Scientist: How does a nanobody hold on to a site that mixes small helical alanines with lysines and aspartates, so that nonpolar surface lies beside charges of both signs? The target is an RTX toxin hemolysin-type calcium-binding protein from Hyphomicrobiales, possibly just one domain of it.

Target sequence: MKECSTKYQAAKGDGSAKDKKWNDFRAKFCGADAAAADKEDEADVAKTTDKEPEKATTAAPKSVKFPKAIDKKYSSEAPAKGRLHTCVDAYHAAKDAGSLGDLKWIQKGGGYWSLCNSSIKAAG

Starting nanobody: QVQLVETGGGLVQAGGSLRLSCATSGFTSKYPNRGWYRQAPGKERELVASIFRNGITDYADSVKGRFTISRDNAKNTISLEMNSLKPDDTAVYYCNIRDVFDPDNENWGQGTQVTVSS

The predicted pose of the binder on its target:
């Protein structure tokens, strides 16, 4: 509970959180089951390489944001690696904002990685 | 108006340590990322370290293990603890805050000089 309260105060300090969103955040992200699932999800992120992911077969959720270009801070990297790093940053930003819903980094039918990679390639 | 105020730069001998600090005000975003970049003479500005408000960090390979980024969200401050400094770390260090999804919502500090002498 202390760690979760600290995360909430961080979100309030940036002006990006609302009290109602905090209650949803607490229910989803502050239990023991949520912590275990998050650990597994972040392990999937850490082991992901810049190989092209399997193309998503499901539509991207409308409420989830995806980048449209490789982030400038990765502009000197090879495009596949730049897309991976851009998508990792975007995933972490969306997770931090609580805007992912149930979308995981990798999942059957297309997770954030495959949808994000497609979003960058389609724009460019 | 967004303001970023950097402190802590200076001259230090190789092997020494410095701590940079950056206070941020006026920034609004649902998707903030804060960090430190540096630019040495004749080189492009490069990422040093960045941090999300949930504590997830990213480091350039050249500083990994030597530099630690941290945040104090109650004070809207990030810090960079720089240990085992090398002459190659000499640069102007810039504080940055941005929205990860909006390239037009990015803000830079004025920069602080770090000079590492042999």
């Amino acid at each position: 509970m202390k760690e979760c309260s600290t995360k909430y105060q961080a979100a309030k300090g940036d002006g990006s959180a609302k009290d109602k969103k905090w209650n949803d955040f607490r229910a989803k992200f502050c239990g023991a089951d949520a912590a275990a699932a998050d650990k597994e999800d972040e392990a999937d992120v850490a082991k992901t390489t810049d190989k092209e992911p399997e193309k998503a077969t499901t539509a991207a959720p409308k409420s989830v944001k995806f980048p449209k270009a490789i982030d400038k801070k990765y502009s000197s990297e090879a495009p596949a690696k730049g897309r991976l790093h851009t998508c990792v940053d975007a995933y972490h930003a969306a997770k931090d904002a609580g805007s992912l819903g149930d979308l995981k980094w990798i999942q059957k039918g297309g997770g954030y990685w495959s949808l994000c990679n497609s979003s960058i390639k389609a724009a460019g | 108006q967004v303001q970023l105020v950097e402190t802590g730069g200076g001259l230090v001998q190789a092997g020494g340590s410095l701590r940079l600090s950056c206070a941020t005000s006026g920034f609004t975003s649902k998707y903030p990322n804060r960090g430190w970049y540096r630019q040495a003479p004749g080189k492009e500005r490069e990422l040093v370290a960045s941090i999300f408000r949930n504590g997830i960090t990213d480091y350039a390979d050249s500083v990994k293990g030597r530099f630690t980024i941290s945040r104090d969200n109650a004070k809207n401050t990030i810090s960079l603890e720089m240990n085992s400094l090398k002459p190659d770390d000499t640069a102007v260090y810039y504080c940055n805050i941005r929205d990860v999804f909006d390239p037009d919502n990015e803000n830079w500090g004025q920069g602080t000089q770090v000079t590492v002498s042999s």

Colleague: Every structure here, and every gain, loss or tie, is a computed estimate rather than a measurement. Numbering runs sequentially along each chain, with no antibody scheme. At the start, the binder's CDR1 and CDR2 lie mainly against the target helix spanning Asp89 to Ala97, while CDR3 reaches both that helix and the loop from Lys65 to Lys73. This is our working design until a round improves on it.

Scientist: Is combining N33F, N54R, I56S and D58L deleterious to binding?

Colleague: Yes, severely so in the prediction. Binder Asn54 originally makes a backbone hydrogen bond with target Asp96, and binder Ile56 rests on target His92. Binder Asn33 has no steady partner, while Asp58 sits near the like-charged target Asp89. The variant has no reliable pose, and no single edit can be blamed.

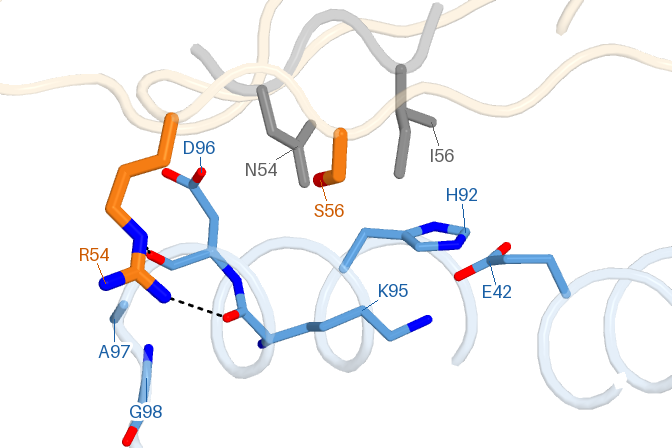
N54R and I56S near target His92 and Asp96, with old side chains gray, new ones orange and target residues blue. Only one of the repeated predictions is pictured each time, with dashes for its possible hydrogen bonds; the text goes by what most predictions agree on, which may be fewer bonds.

Scientist: Is it correct to say that F52W outperforms the working design?

Colleague: No, it is predicted to underperform. Either ring at this CDR2 position lies against target Asp89, His92 and Ala93. The larger indole may fit less comfortably, but the unchanged contacts don't explain the loss.

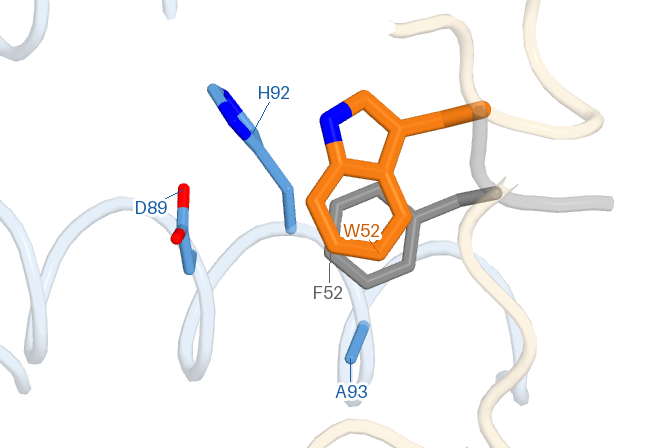
F52W beside target Asp89, His92 and Ala93.

Scientist: Does S29F make the nanobody bind better?

Colleague: No, predicted binding is far worse. Ser29 in CDR1 has no lasting target contact, yet with phenylalanine the binder cannot be placed with confidence. A bulky ring might disturb the loop's shape.

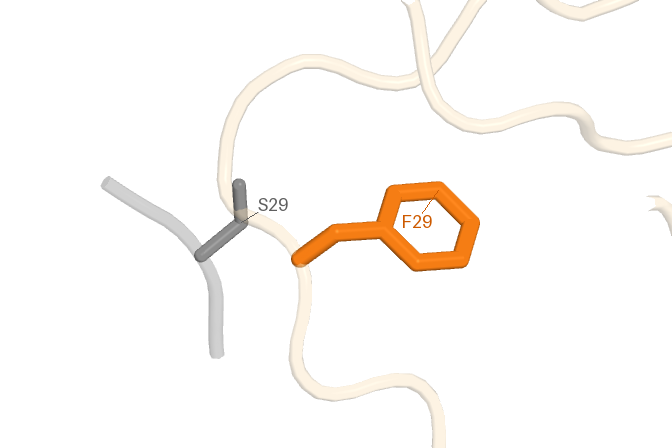
S29F, with no target residue close enough to be drawn.

Scientist: Is R34Q deleterious?

Colleague: No, it is predicted to help, and it joins the working design. Neither side chain at this CDR1 position steadily touches the target. Elsewhere, binder Arg53 gains a backbone hydrogen bond with target Asp96, and binder Phe52 leaves target Asp89, so the benefit may be indirect.

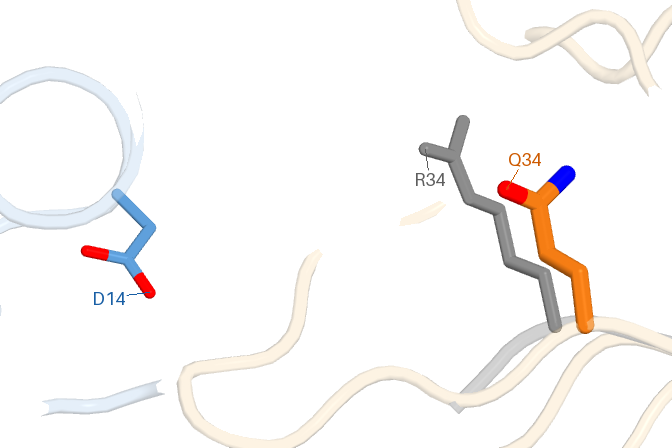
R34Q with target Asp14.

Scientist: Does R53N outperform this new working design?

Colleague: No, it falls far behind in predicted binding. Arg53 in CDR2 holds target Asp96 through packing, a salt bridge and that backbone bond. The shorter, neutral asparagine only grazes target Ala93 and Asp96, and the pose shifts. Lost reach and charge may both matter.

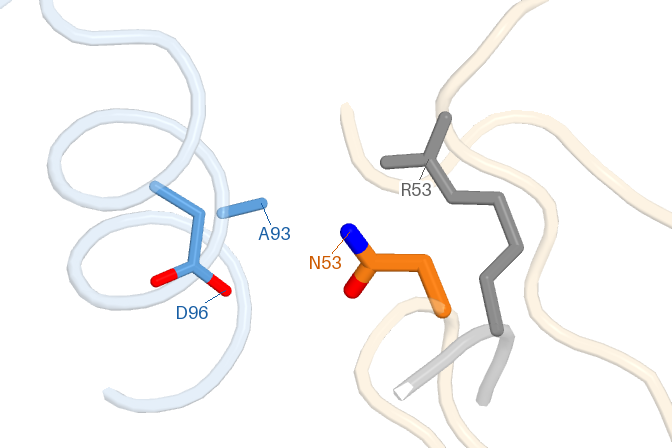
R53N near target Ala93 and Asp96, with the old binder laid onto the new pose.

Scientist: Does R53L improve binding?

Colleague: No, modelled binding drops sharply, and no dependable pose emerges. Leucine cannot reproduce binder Arg53's salt bridge to target Asp96, and its modest nonpolar surface apparently doesn't compensate.

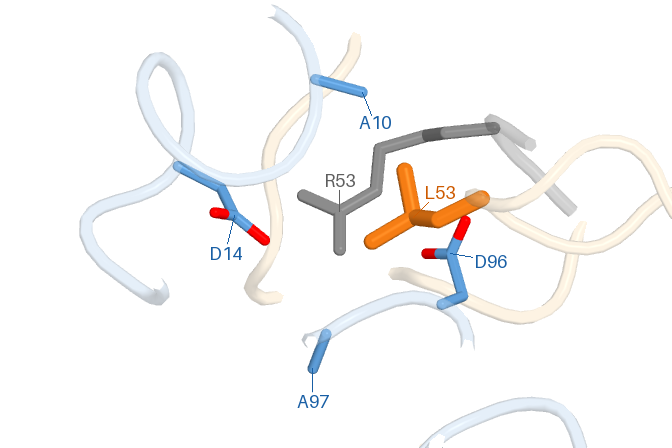
R53L laid onto the earlier pose, near target Asp14, Asp96 and Ala97.

Scientist: Is N54Q harmful to binding?

Colleague: Yes, the predicted loss is large. Asn54 in CDR2 sits against target Asp96 with a backbone hydrogen bond, whereas glutamine only brushes target Lys20, Lys21 and Asp96 in a shifted pose. The amide is retained, so the extra methylene may spoil the local geometry.

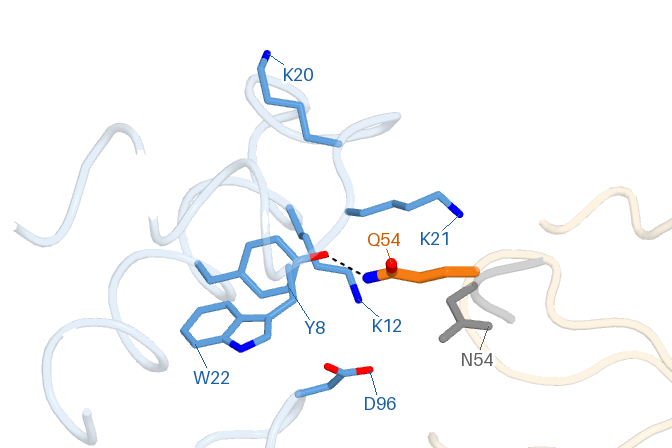
N54Q near target Lys20, Lys21 and Asp96, with the old binder laid onto the new pose.

Scientist: Is it fair to say that F52Y, R53I, R98N and F101Q together beat the working design?

Colleague: No, they are predicted to do far worse, with no trustworthy pose. Beforehand, binder Phe52 and Arg53 engage the target helix. In CDR3, Arg98 forms salt bridges with target Asp71 and Asp89, and Phe101 covers target Lys65, Phe66, Pro67 and Ala90. Removing charge pairs and aromatic packing together is plausibly costly, though the edits can't be separated.

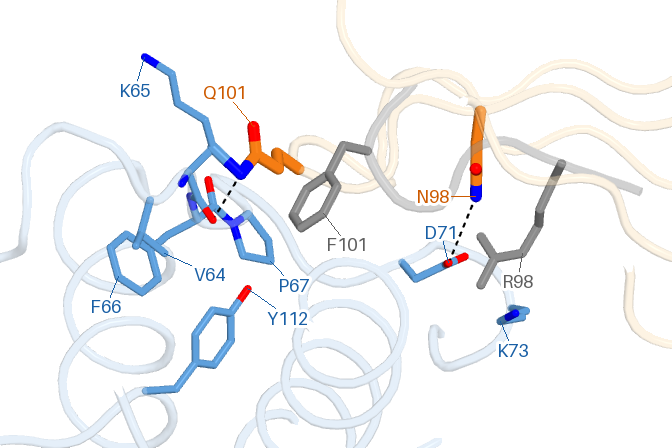
F101Q and R98N near target Lys65, Phe66, Pro67 and Asp71.

Scientist: Does K30N strengthen binding?

Colleague: No, it is expected to weaken it greatly. Lys30 in CDR1 leans on target Ala97, while asparagine finds no steady partner. The pose moves and binder Tyr31 loses target Lys65 and Ala94, suggesting that the long lysine helps seat this loop.

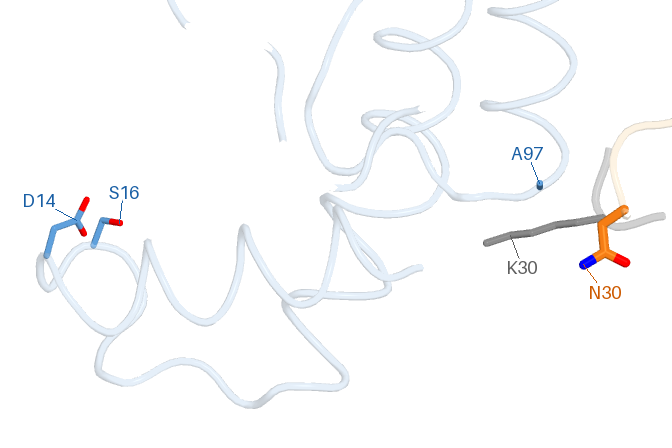
K30N with target Asp14, Ser16 and Ala97.

Scientist: Is S29D deleterious?

Colleague: Yes, strongly, according to the prediction, and the pose becomes uncertain. Binder Ser29 has no steady contact to lose, so contacts offer no explanation. Taken with phenylalanine, this hints that the position prefers something small and uncharged.

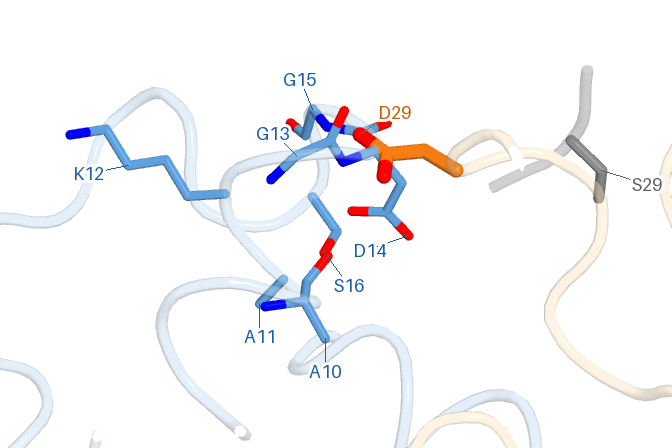
S29D laid onto the earlier pose, near target Lys12, Gly13 and Asp14.

Scientist: Does R98Y outperform the working design?

Colleague: No, its predicted binding is much poorer, without a reliable pose. Tyrosine cannot replace binder Arg98's salt bridges to target Asp71 and Asp89. Those probably outweigh any repulsion between the arginine and nearby target Lys73.

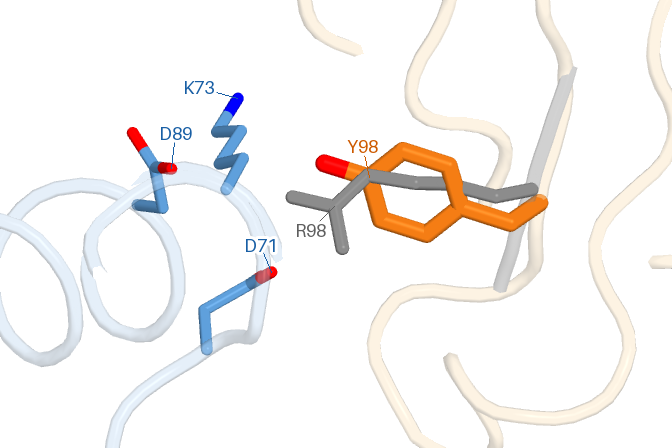
R98Y laid onto the earlier pose, beside target Asp71, Lys73 and Asp89.

Scientist: Does R98P make it bind better?

Colleague: No, computed binding falls steeply, again with no settled pose. Proline gives up the same salt bridges and may also distort the backbone of the binder's CDR3.

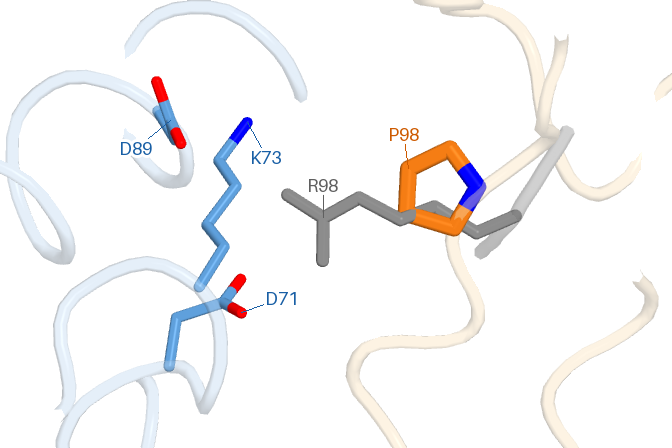
R98P laid onto the earlier pose, beside target Asp71, Lys73 and Asp89.

Scientist: Is N54G detrimental?

Colleague: Yes, by a wide predicted margin. Binder Asn54's hold on target Asp96 disappears, glycine makes no stable contact, and the binder shifts. Since both longer and shorter replacements lose, asparagine's size and shape seem to suit this pose.

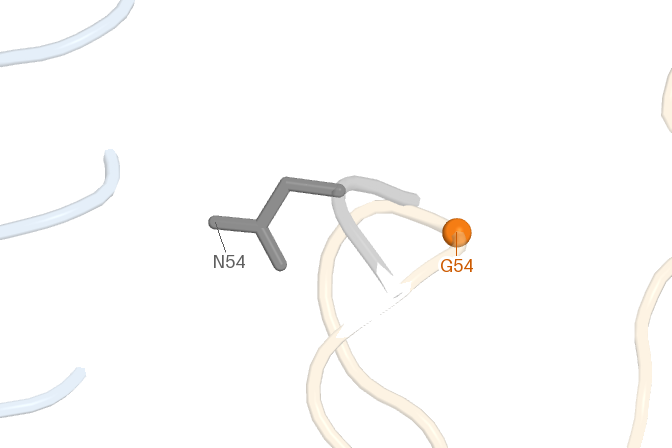
N54G, with the old binder laid onto the new pose and no target residue close enough to be drawn.

Scientist: Is it correct to say that S29G, N33L, R53W and I56L together outperform the working design?

Colleague: Yes, they are predicted to bind better, and all four are carried forward. The pose shifts. Binder Trp53 trades arginine's salt bridge and backbone bond for packing against target Ala93 and Asp96. Binder Leu33 meets target Lys73, where asparagine had no steady contact. Binder Leu56 gives up isoleucine's contact with target His92, and Gly29, like the serine it replaces, has no lasting partner.

Meanwhile, binder Tyr31 leaves target Lys65 and Ala94 and hydrogen-bonds to target Asp96 and the backbone of Ala97, which binder Lys30 no longer touches. Tryptophan's broad face may supply packing that asparagine and leucine could not, while the tyrosine gives the aspartate a polar partner. Still, no edit can take the credit alone.

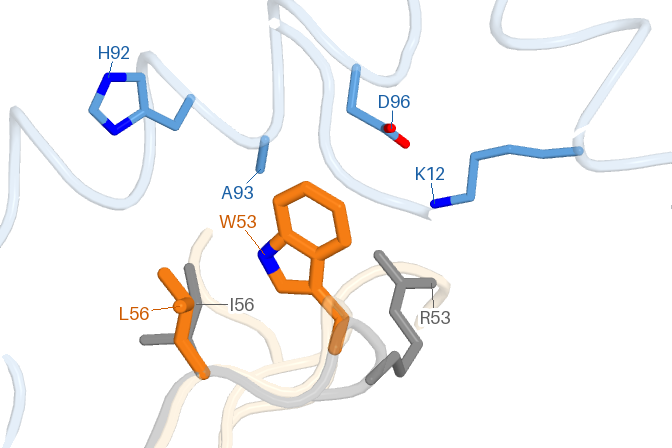
R53W and I56L near target His92, Ala93 and Asp96, with the old binder laid onto the new pose.

Scientist: Does adding D104L improve binding?

Colleague: No, predicted binding stays about the same, so the working design keeps Asp104. Either residue at this CDR3 position touches target Ala69, suggesting that charge matters little there. A new contact between binder Leu47 and target Lys73 brings no clear benefit.

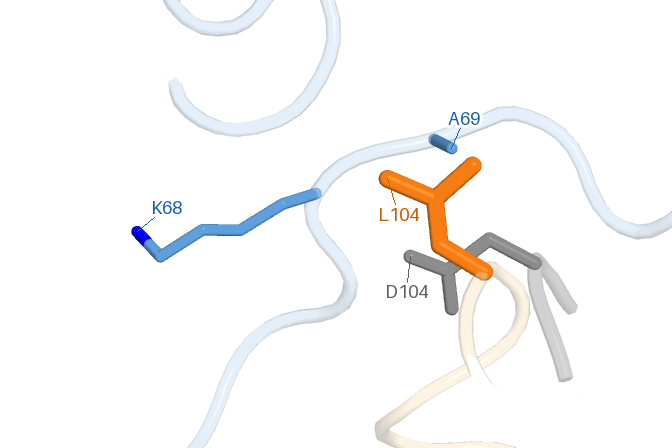
D104L beside target Lys68 and Ala69.

Scientist: Is the set F52N, W53H, F101V and P103L deleterious?

Colleague: Yes, the predicted penalty is large, and no convincing pose remains. In the working design, binder Phe52 lies against target Lys73 and Asp89, and binder Trp53 against the helix. Binder Phe101 covers target Lys65, Ala90, Ala93 and Ala94, while binder Pro103 fits against target Pro67, Ala69 and Asp71. Shrinking the aromatics probably removes packing, and losing proline may loosen CDR3, but their shares are unknown.

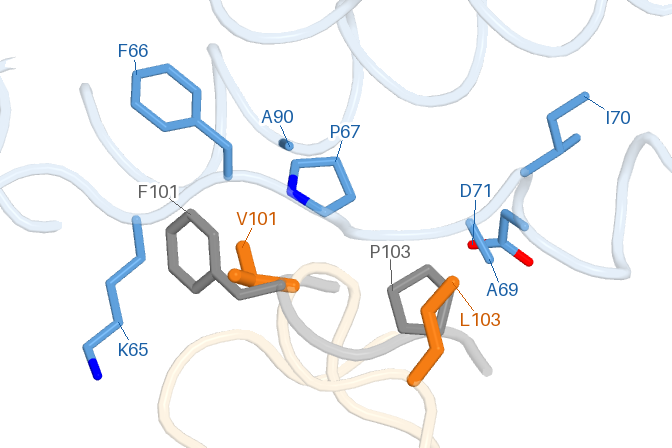
F101V and P103L near target Lys65, Pro67, Ala69 and Ala90.

Scientist: Do Y31F, S50E, F52A and D58Q together outperform the working design?

Colleague: No, they are predicted to underperform. Lacking the hydroxyl, binder Phe31 loses the hydrogen bonds to target Asp96 and Ala97, though it still touches Ala93 and Ala97. Binder Ala52 loses the ring's contacts. Around target Lys73, binder Glu50 adds a salt bridge to the packing serine provided, Gln58 replaces aspartate's salt bridge with a hydrogen bond, and Leu33 loses contact. The new charge pair apparently doesn't repay the combined losses.

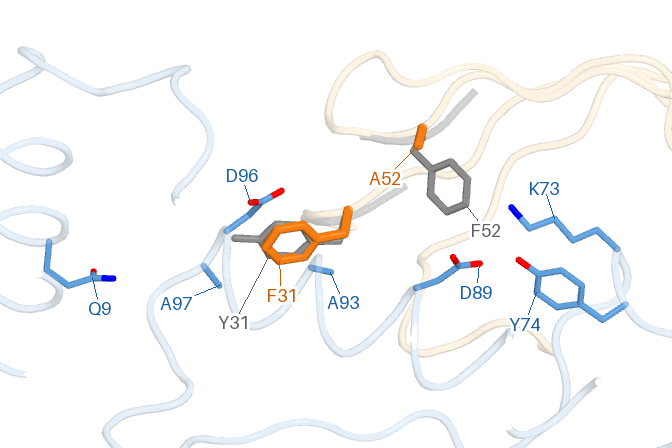
Y31F and F52A near target Lys73, Asp89, Asp96 and Ala97.

Scientist: Which design is best overall?

Colleague: The one carrying S29G, N33L, R34Q, R53W and I56L. It is predicted to bind far better than the start, with a confidently modelled interface.

Final sequence: QVQLVETGGGLVQAGGSLRLSCATSGFTGKYPLQGWYRQAPGKERELVASIFWNGLTDYADSVKGRFTISRDNAKNTISLEMNSLKPDDTAVYYCNIRDVFDPDNENWGQGTQVTVSS

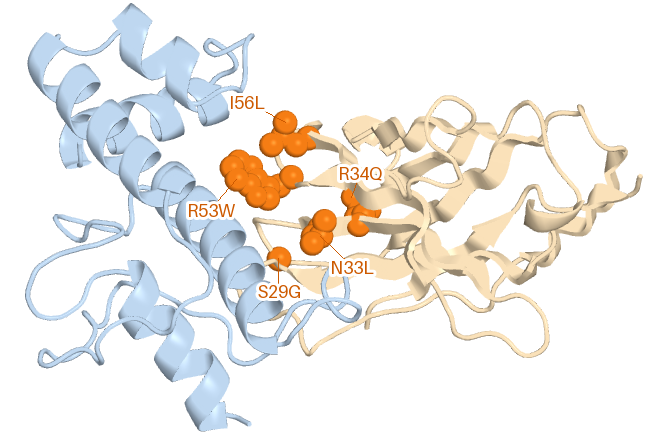
The whole final complex, with the target pale blue, the binder pale orange and side chains that differ from the start as orange spheres.

Scientist: So what does this target want from a binder?

Colleague: The predictions favor aromatic side chains over its alanine-rich helix: binder Tyr31, Trp53 and Phe101, with the tyrosine's hydroxyl available for hydrogen bonds, and phenylalanine rather than tryptophan at 52. Along the target loop they favor complementary charges, pairing binder Arg98 with target Asp71 and binder Asp58 with target Lys73. Packing surrounds those pairs, with binder Leu33, Ser50 and Phe52 against target Lys73, binder Tyr37, Glu106 and Trp108 against target Lys72, and binder Pro103 alongside. Several of these preferences rest only on contacts or grouped edits.

Away from direct contact, the predictions favor glutamine over arginine at binder position 34 and a small, neutral residue at 29. They argue against replacing Arg98, putting asparagine or leucine at 53, or shrinking several aromatics at once. The binder's Lys30 and Asn54 also look worth keeping, although that evidence comes from the earlier pose.